# Shaping a minibinder for an Aeromonas SMI1/KNR4 family protein

How can a pair of helices grip a surface made largely of loops? This site on an SMI1/KNR4 family protein from Aeromonas mixes exposed backbone, acidic side chains and hydrophobic patches. A binder must cover the nonpolar surface while compensating the polar groups for the water they lose. Every effect on binding described here, like every structure, is computed rather than measured.

Target sequence: MDFAAFKQLVENVKDDHPIWFGVESDDTPNEAAIAEAEGKLGAKLPADYKDFIFEYGGGYFALANVFSLGKQSDWNLIDLNYKYDAIRNGHILVSENGLGDFYGFKVVNGVCEPKIYFYDHEIEAWQESPHNNLFNYLKRFALSN

Starting binder, 64 residues: MDEKKEEKVIEAIQIVIPRFAQRIKNYIDKHPDDPDPDSPKPDFDYIINNFDGDLKRIREKVEK

Modelled complex:
Amino acid sequence: MDFAAFKQLVENVKDDHPIWFGVESDDTPNEAAIAEAEGKLGAKLPADYKDFIFEYGGGYFALANVFSLGKQSDWNLIDLNYKYDAIRNGHILVSENGLGDFYGFKVVNGVCEPKIYFYDHEIEAWQESPHNNLFNYLKRFALSN
Amino acid sequence: MDEKKEEKVIEAIQIVIPRFAQRIKNYIDKHPDDPDPDSPKPDFDYIINNFDGDLKRIREKVEK
């Protein structure tokens, strides 16, 4: 799913389920905030993540949470990746499912792959997921029930 | 509690319920065949903590 299709989906879901967006998302970041996060995390973030966060802010997003660059966010990307550094194993955490599990980007040669990987807290291991990018992930977990 | 505050509390609950239901669905999707009664307890604690966090976030907005 590309960003143009994702934006259209978001508008359709806002029309059908406005209450899902009842919790305000975080403020959108500037370029400096992106550069700071990449420097602190030691990797380039995916283009899909940057497109999303510049448009939508992150934090609370419909039925899910996307780790954001909001300085006061309960879902700050940098803070949560430091807090859960022990489980990252070459990944950057980007979301969670409310069960103690995480979703993240795999880092290869200092660059995040666009694919979403899943950390299962019950087996304490990363595994592949069916989500080829952040937009497919959010279509499944934020924008449908 | 006055009528305006009551309406805000009801609205806040209406916002959180779909999110809680999604967490329940995430649990069911993770355990599709037969939920292990010895395993689900930690997942329920996470679901409850997430629900409480969402309620706290919305309640702070209502009380402003």

The binder meets the target with helix 1, helix 2 and the loop between them. Each variant is made from, and compared with, the parent sequence, meaning the best design so far. All replacements are in the binder, and target residues are always identified as such.

## 1. p.Asn26Thr/p.Tyr27Gln/p.Asp54Lys

With these three replacements, the modelled interaction gets far weaker. In helix 1 of the parent sequence, Asn26 hydrogen-bonds to the backbone of target Asn97, and both it and Tyr27 lie against target Leu99. In helix 2, Asp54 hydrogen-bonds to target Tyr60. The variant cannot be placed reliably on the target, so its contacts are unknown and no single replacement can be blamed.

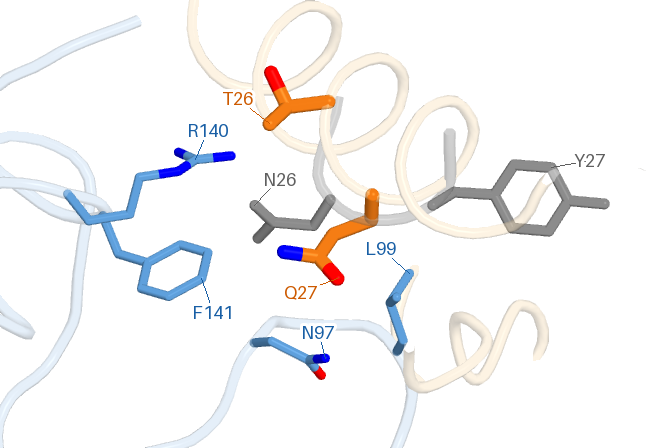
The p.Asn26Thr/p.Tyr27Gln replacements, overlaid on the earlier pose near target Asn97, Leu99, Arg140 and Phe141, with old side chains gray, new ones orange and target residues blue. Only one of the repeated predictions is pictured each time, with dashes for its possible hydrogen bonds; the description keeps to bonds found in a majority of the models.

## 2. p.Arg19Lys

Computed binding goes down when lysine replaces Arg19 in helix 1. The arginine rests against target Tyr60 and Leu63 and hydrogen-bonds to target Asn65 and the backbone of target Ala62 and Ala64. Lysine yields no dependable bound arrangement. It keeps the charge, so the likely loss is the flat guanidinium group, which can donate hydrogen bonds across a wider span.

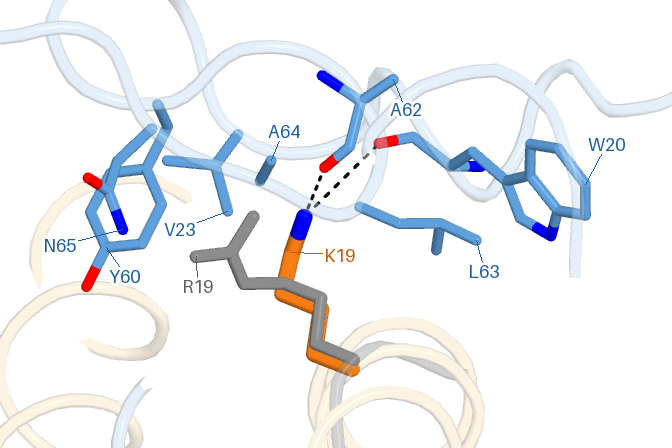
The p.Arg19Lys replacement among target Tyr60, Ala62, Leu63, Ala64 and Asn65.

## 3. p.Glu60Arg

Reversing the charge at position 60 in helix 2 improves the modelled interface. Glu60 has no persistent partner, whereas Arg60 forms a salt bridge with target Asp74, plausibly the source of the gain. Nearby, binder Arg57 trades packing against target Tyr60 for a hydrogen bond to it, and settles against target Asp74 and Trp75. This variant becomes the parent sequence.

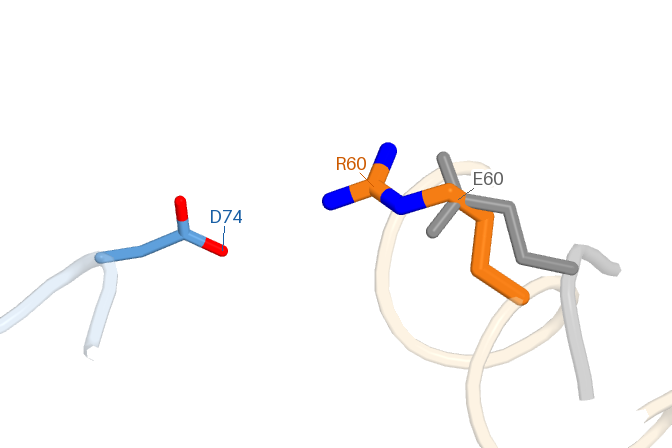
The p.Glu60Arg replacement beside target Asp74.

## 4. p.Pro18Trp

Tryptophan in place of Pro18 is far inferior by the score. This helix 1 position keeps its contact with target Trp20 and now also reaches target Asn145, but binder Asn26 loses its hold on target Asn97 and Leu99. The bulky indole may push the helix out of position, disturbing contacts two turns away.

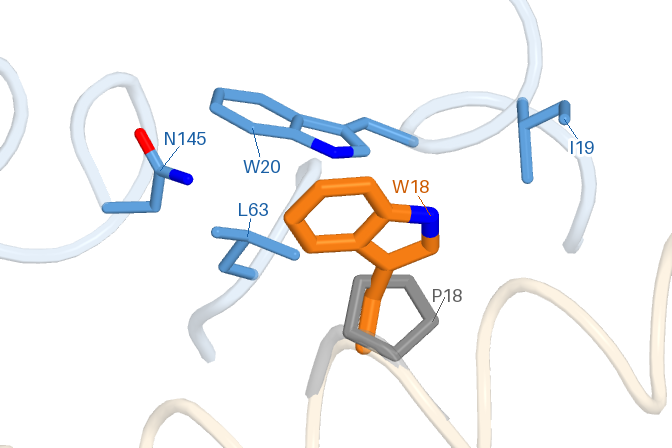
The p.Pro18Trp replacement with target Ile19, Trp20, Leu63 and Asn145.

## 5. p.Gln22Tyr

The modelled interface deteriorates sharply with tyrosine at position 22 in helix 1. Like glutamine, it touches target Leu63 and hydrogen-bonds to the backbone of target Phe141 and Ser144. It adds packing against target Phe141 and Asn145 and hydrogen bonding to target Arg140. However, binder Arg23 and Asn26 lose their bonds to the target backbone. Accommodating the hydroxyl-tipped ring may cost more than its new contacts repay.

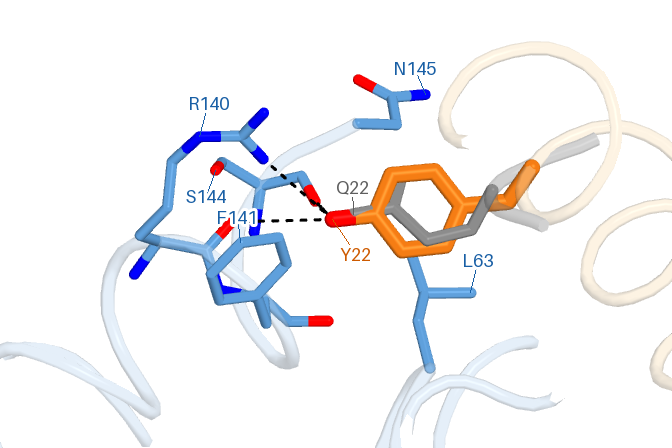
The p.Gln22Tyr replacement with target Leu63, Arg140, Phe141, Ser144 and Asn145.

## 6. p.Gln22Phe/p.Tyr27Leu/p.Tyr46Asn

Together, these replacements make the modelled interaction stronger. Phe22 gives up glutamine's hydrogen bonds and nestles among target Leu63, Phe141, Ser144 and Asn145, while Leu27 preserves the contact with target Leu99. In helix 2, Tyr46 lies against target Leu99, Gly100 and His121; Asn46 stays close and adds hydrogen bonds to target His121 and the target Leu99 backbone.

A nonpolar ring by hydrophobic residues and a small amide by exposed backbone both seem well matched, although neither is tested alone. The gain comes despite lost contacts at binder Asn26 and Asp29. All three replacements join Arg60 in the parent sequence.

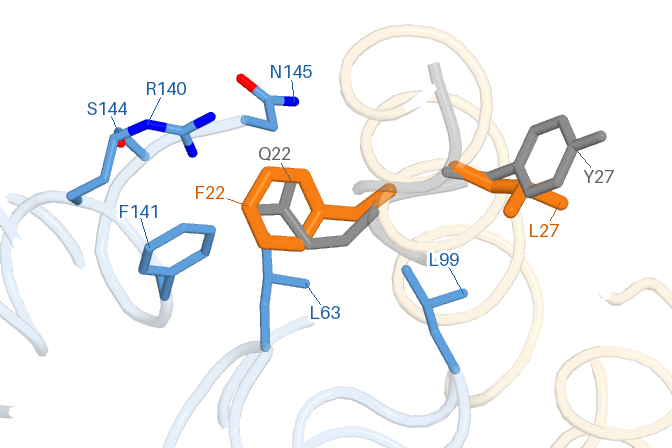
The p.Gln22Phe/p.Tyr27Leu replacements with target Leu63, Leu99, Phe141, Ser144 and Asn145.

## 7. p.Ile15Leu

Exchanging Ile15 for its isomer leaves computed binding essentially unchanged. From helix 1, leucine still covers target Gly22 and Val23 but no longer reaches target Ile19, and binder Lys61 gains a hydrogen bond to the backbone of target Glu24. The patch appears to tolerate either branching pattern. The parent sequence keeps isoleucine.

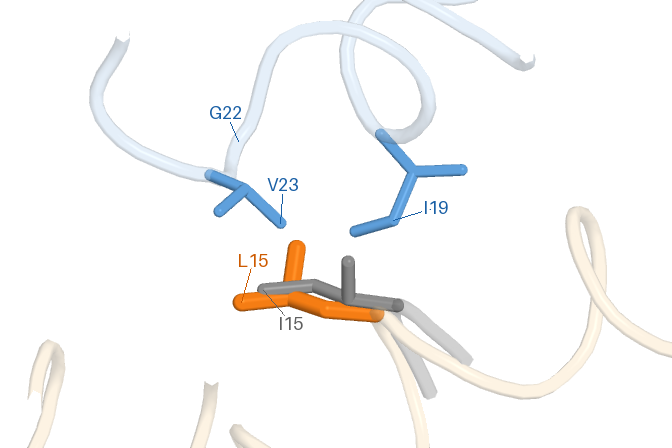
The p.Ile15Leu replacement near target Ile19, Gly22 and Val23.

## 8. p.Arg23Tyr/p.Asn50Ala/p.Arg57Lys

Computed binding goes down steeply for this combination. In helix 1, Tyr23 touches target Gly98 instead of hydrogen-bonding to the backbone of target Leu63. In helix 2, Ala50 remains against target Gly98, while Lys57 lies by target Val23 and Tyr60 without arginine's hydrogen bond. Binder Arg19 also loses part of its network. Lost hydrogen bonding is a plausible cause, but the individual effects cannot be separated here.

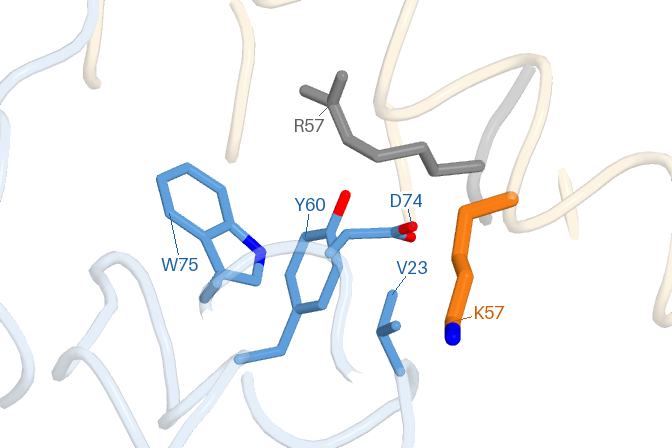
The p.Arg57Lys replacement with target Val23, Tyr60, Asp74 and Trp75.

## 9. p.Pro18Val

With valine at position 18, the modelled interaction gets weaker. Proline sits against target Trp20, whereas valine only grazes that ring and target Leu63. Farther away, binder Asn46 loses its hydrogen bond to target His121. Since tryptophan also fares poorly here, proline's compact ring, or its effect on the shape of helix 1, probably matters more than hydrophobicity alone.

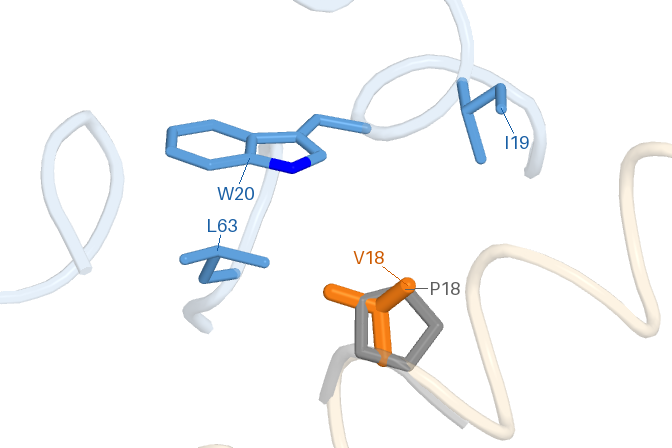
The p.Pro18Val replacement near target Ile19, Trp20 and Leu63.

## 10. p.Glu11Asp/p.Pro42Asp/p.Asn50His

This variant is markedly inferior by the score. Position 11 in helix 1 has no lasting target contact with either acid, and loop position 42 stays at the fringe of the interface. His50 retains the contact with target Gly98, reaches target Trp75 and hydrogen-bonds to target Glu96, yet binder Phe22, Arg23 and Leu27 all shed contacts. The larger imidazole might shift the binder, or removing proline might loosen the loop.

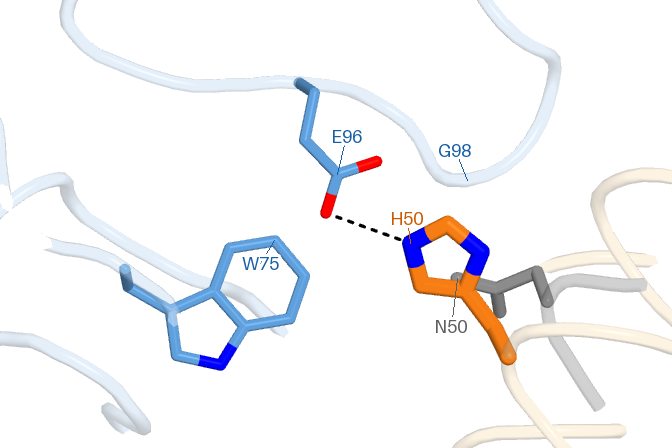
The p.Asn50His replacement with target Trp75, Glu96 and Gly98.

## 11. p.Ile10Leu/p.Glu11Asp/p.Asn50His

The modelled interface deteriorates under these replacements. Positions 10 and 11 in helix 1 make no sustained contact before or after. His50 again adds a hydrogen bond to target Glu96, while binder Arg23 exchanges the backbone of target Leu63 for target Asn65. The decline is smaller than in variant 10, hinting that p.Pro42Asp adds harm there, although the two also differ at position 10.

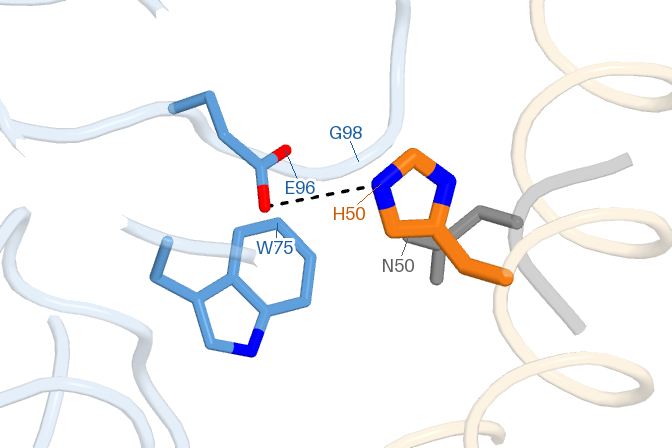
The p.Asn50His replacement in this variant, near target Trp75, Glu96 and Gly98.

## 12. p.Arg57Lys

On its own, lysine at position 57 makes the modelled interaction much weaker. Arginine hydrogen-bonds to target Tyr60 and leans against target Asp74 and Trp75; lysine merely rests against target Val23 and Tyr60. A broad guanidinium group seems to suit this aromatic and acidic surface in a way that an amine cannot. This replacement could thus explain much of the decline in variant 8, without clearing its companions.

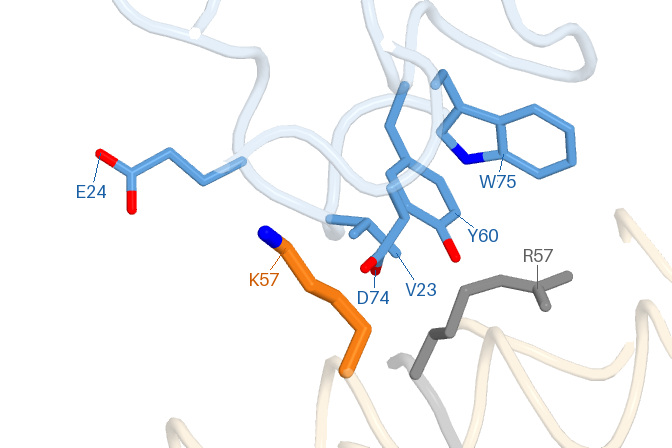
The p.Arg57Lys replacement among target Val23, Glu24, Tyr60, Asp74 and Trp75.

## 13. p.Asn26Glu/p.Pro42Asp/p.Asp43Leu

These changes to helix 1 and the loop send computed binding far down. In the parent sequence, Asn26 and Pro42 only skim the target, but Asp43 hydrogen-bonds to target His121 and, through its own backbone, to target Glu122. No trustworthy complex emerges for the variant. Losing a polar side chain at position 43 and placing new acids near an acidic target loop are both possible causes.

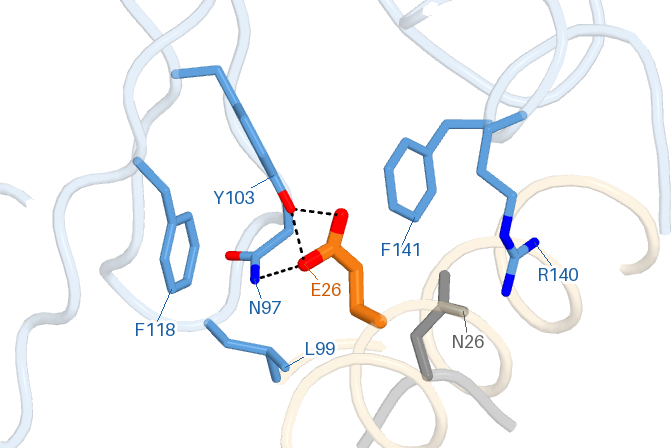
The p.Asn26Glu replacement near target Asn97, Leu99, Arg140 and Phe141.

## 14. p.Asn50His/p.Ile58Leu/p.Lys61Leu

This set of helix 2 replacements is inferior by the score. His50 once more hydrogen-bonds to target Glu96. Position 58 moves from target Tyr60 to target Val23, and Leu61 loses the contact that lysine makes with both. Every His50 variant also loses the bond from binder Arg23 to the backbone of target Leu63, which casts suspicion on histidine without isolating it.

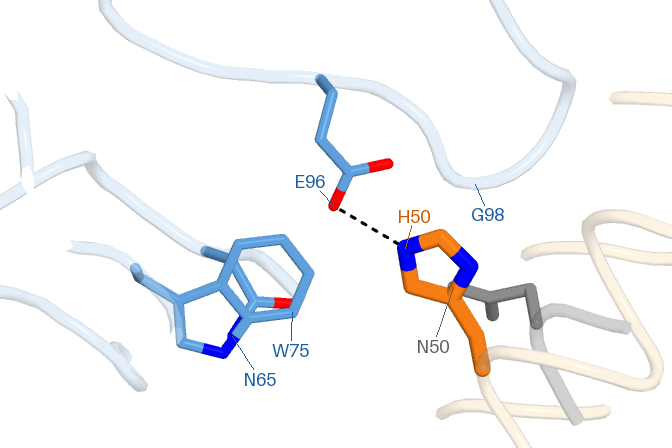
The p.Asn50His replacement with target Asn65, Trp75, Glu96 and Gly98.

## 15. p.Arg19Tyr

When tyrosine replaces Arg19, the modelled interaction gets far weaker. The variant has no reliably predicted placement, so its contacts cannot be read. A rigid, neutral phenol is unlikely to reproduce arginine's hydrogen bonds to target Ala62, Ala64 and Asn65. Taken with the lysine result, this suggests that neither charge nor a flat shape is sufficient alone.

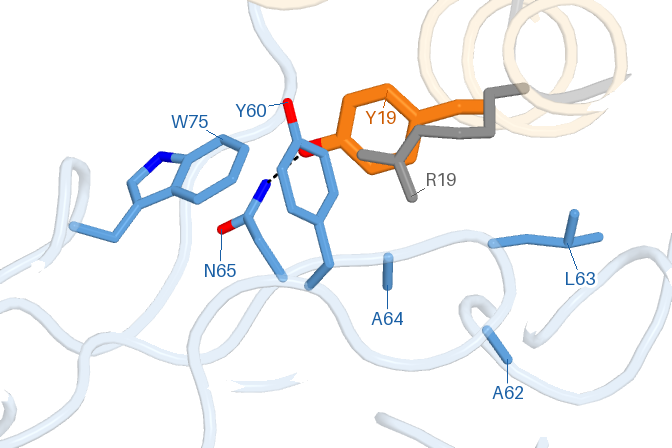
The p.Arg19Tyr replacement among target Tyr60, Ala62, Leu63, Ala64, Asn65 and Trp75.

## 16. p.Ser39Ala

Computed binding holds about level when alanine replaces Ser39. Neither side chain engages the target consistently from this loop position, so removing the hydroxyl presumably costs little. The replacement is not carried forward.

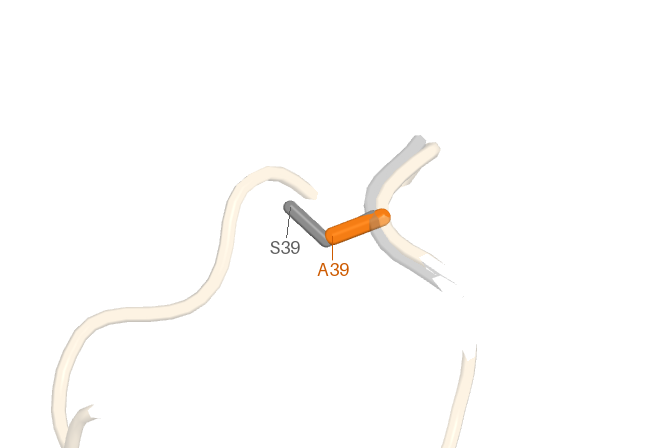
The p.Ser39Ala replacement, with no target residue close enough to be drawn.

## 17. p.Arg23Tyr/p.Asp43Ser/p.Ile47Ala

Here the modelled interface deteriorates greatly. Tyr23 again trades the bond to the backbone of target Leu63 for contact with target Gly98. Ser43 hydrogen-bonds to target Glu122 but lets go of target His121. In helix 2, Ala47 gains a backbone hydrogen bond with target Gly98 while losing isoleucine's packing against target Leu99. The new contacts apparently fail to offset the losses, though each replacement's share is unknown.

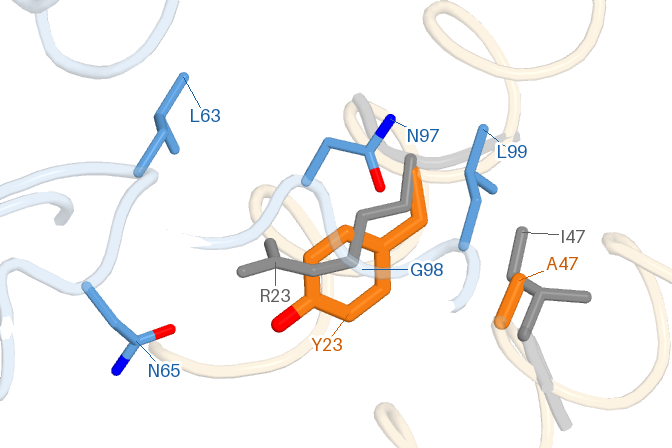
The p.Arg23Tyr/p.Ile47Ala replacements near target Leu63, Asn65, Asn97, Gly98 and Leu99.

## What this target wants from a binder

The best design is variant 6, which carries p.Gln22Phe/p.Tyr27Leu/p.Tyr46Asn/p.Glu60Arg relative to the start. It is far superior to the starting binder by the score, and its interface is predicted with confidence.

Final sequence: MDEKKEEKVIEAIQIVIPRFAFRIKNLIDKHPDDPDPDSPKPDFDNIINNFDGDLKRIRRKVEK

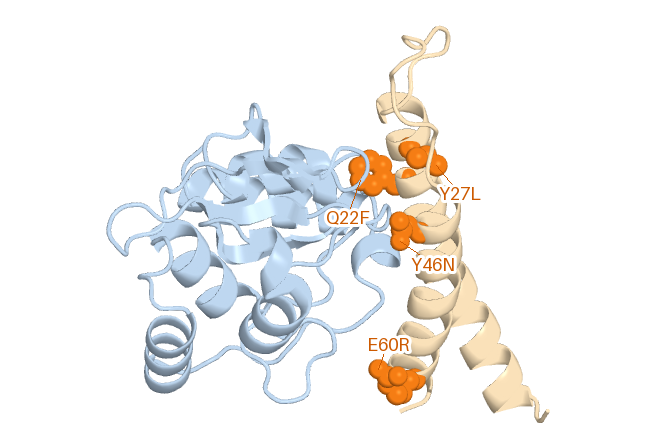
The final complex, with the target pale blue, the binder pale orange and the side chains that differ from the start shown as orange spheres.

The predictions favor arginine at binder positions 19 and 57, where lysine is no substitute: Arg19 addresses the backbone around target Leu63, and Arg57 meets target Tyr60, Asp74 and Trp75. They also favor arginine over glutamate at position 60, opposite target Asp74.

For nonpolar contact, the preferred design sets Pro18 against target Trp20, Phe22 against target Leu63 and Phe141, and Leu27 and Ile47 against target Leu99. Position 15 accepts isoleucine or leucine. Short polar side chains at 43 and 46 engage target His121, Arg23 bonds to the target Leu63 backbone, and Lys30 pairs with target Asp101, Asp120 and Glu122. Support for Phe22, Arg23, Leu27, Asp43, Asn46 and Ile47 comes only from combined replacements, and Lys30 is never varied.

The predictions disfavor tryptophan or valine at 18, tyrosine at 19 or 22, and the tested combinations containing Tyr23, Asp42 or His50. Several of these add local contacts while established hydrogen bonds disappear elsewhere, so a side chain is best judged by its effect on the whole modelled interface.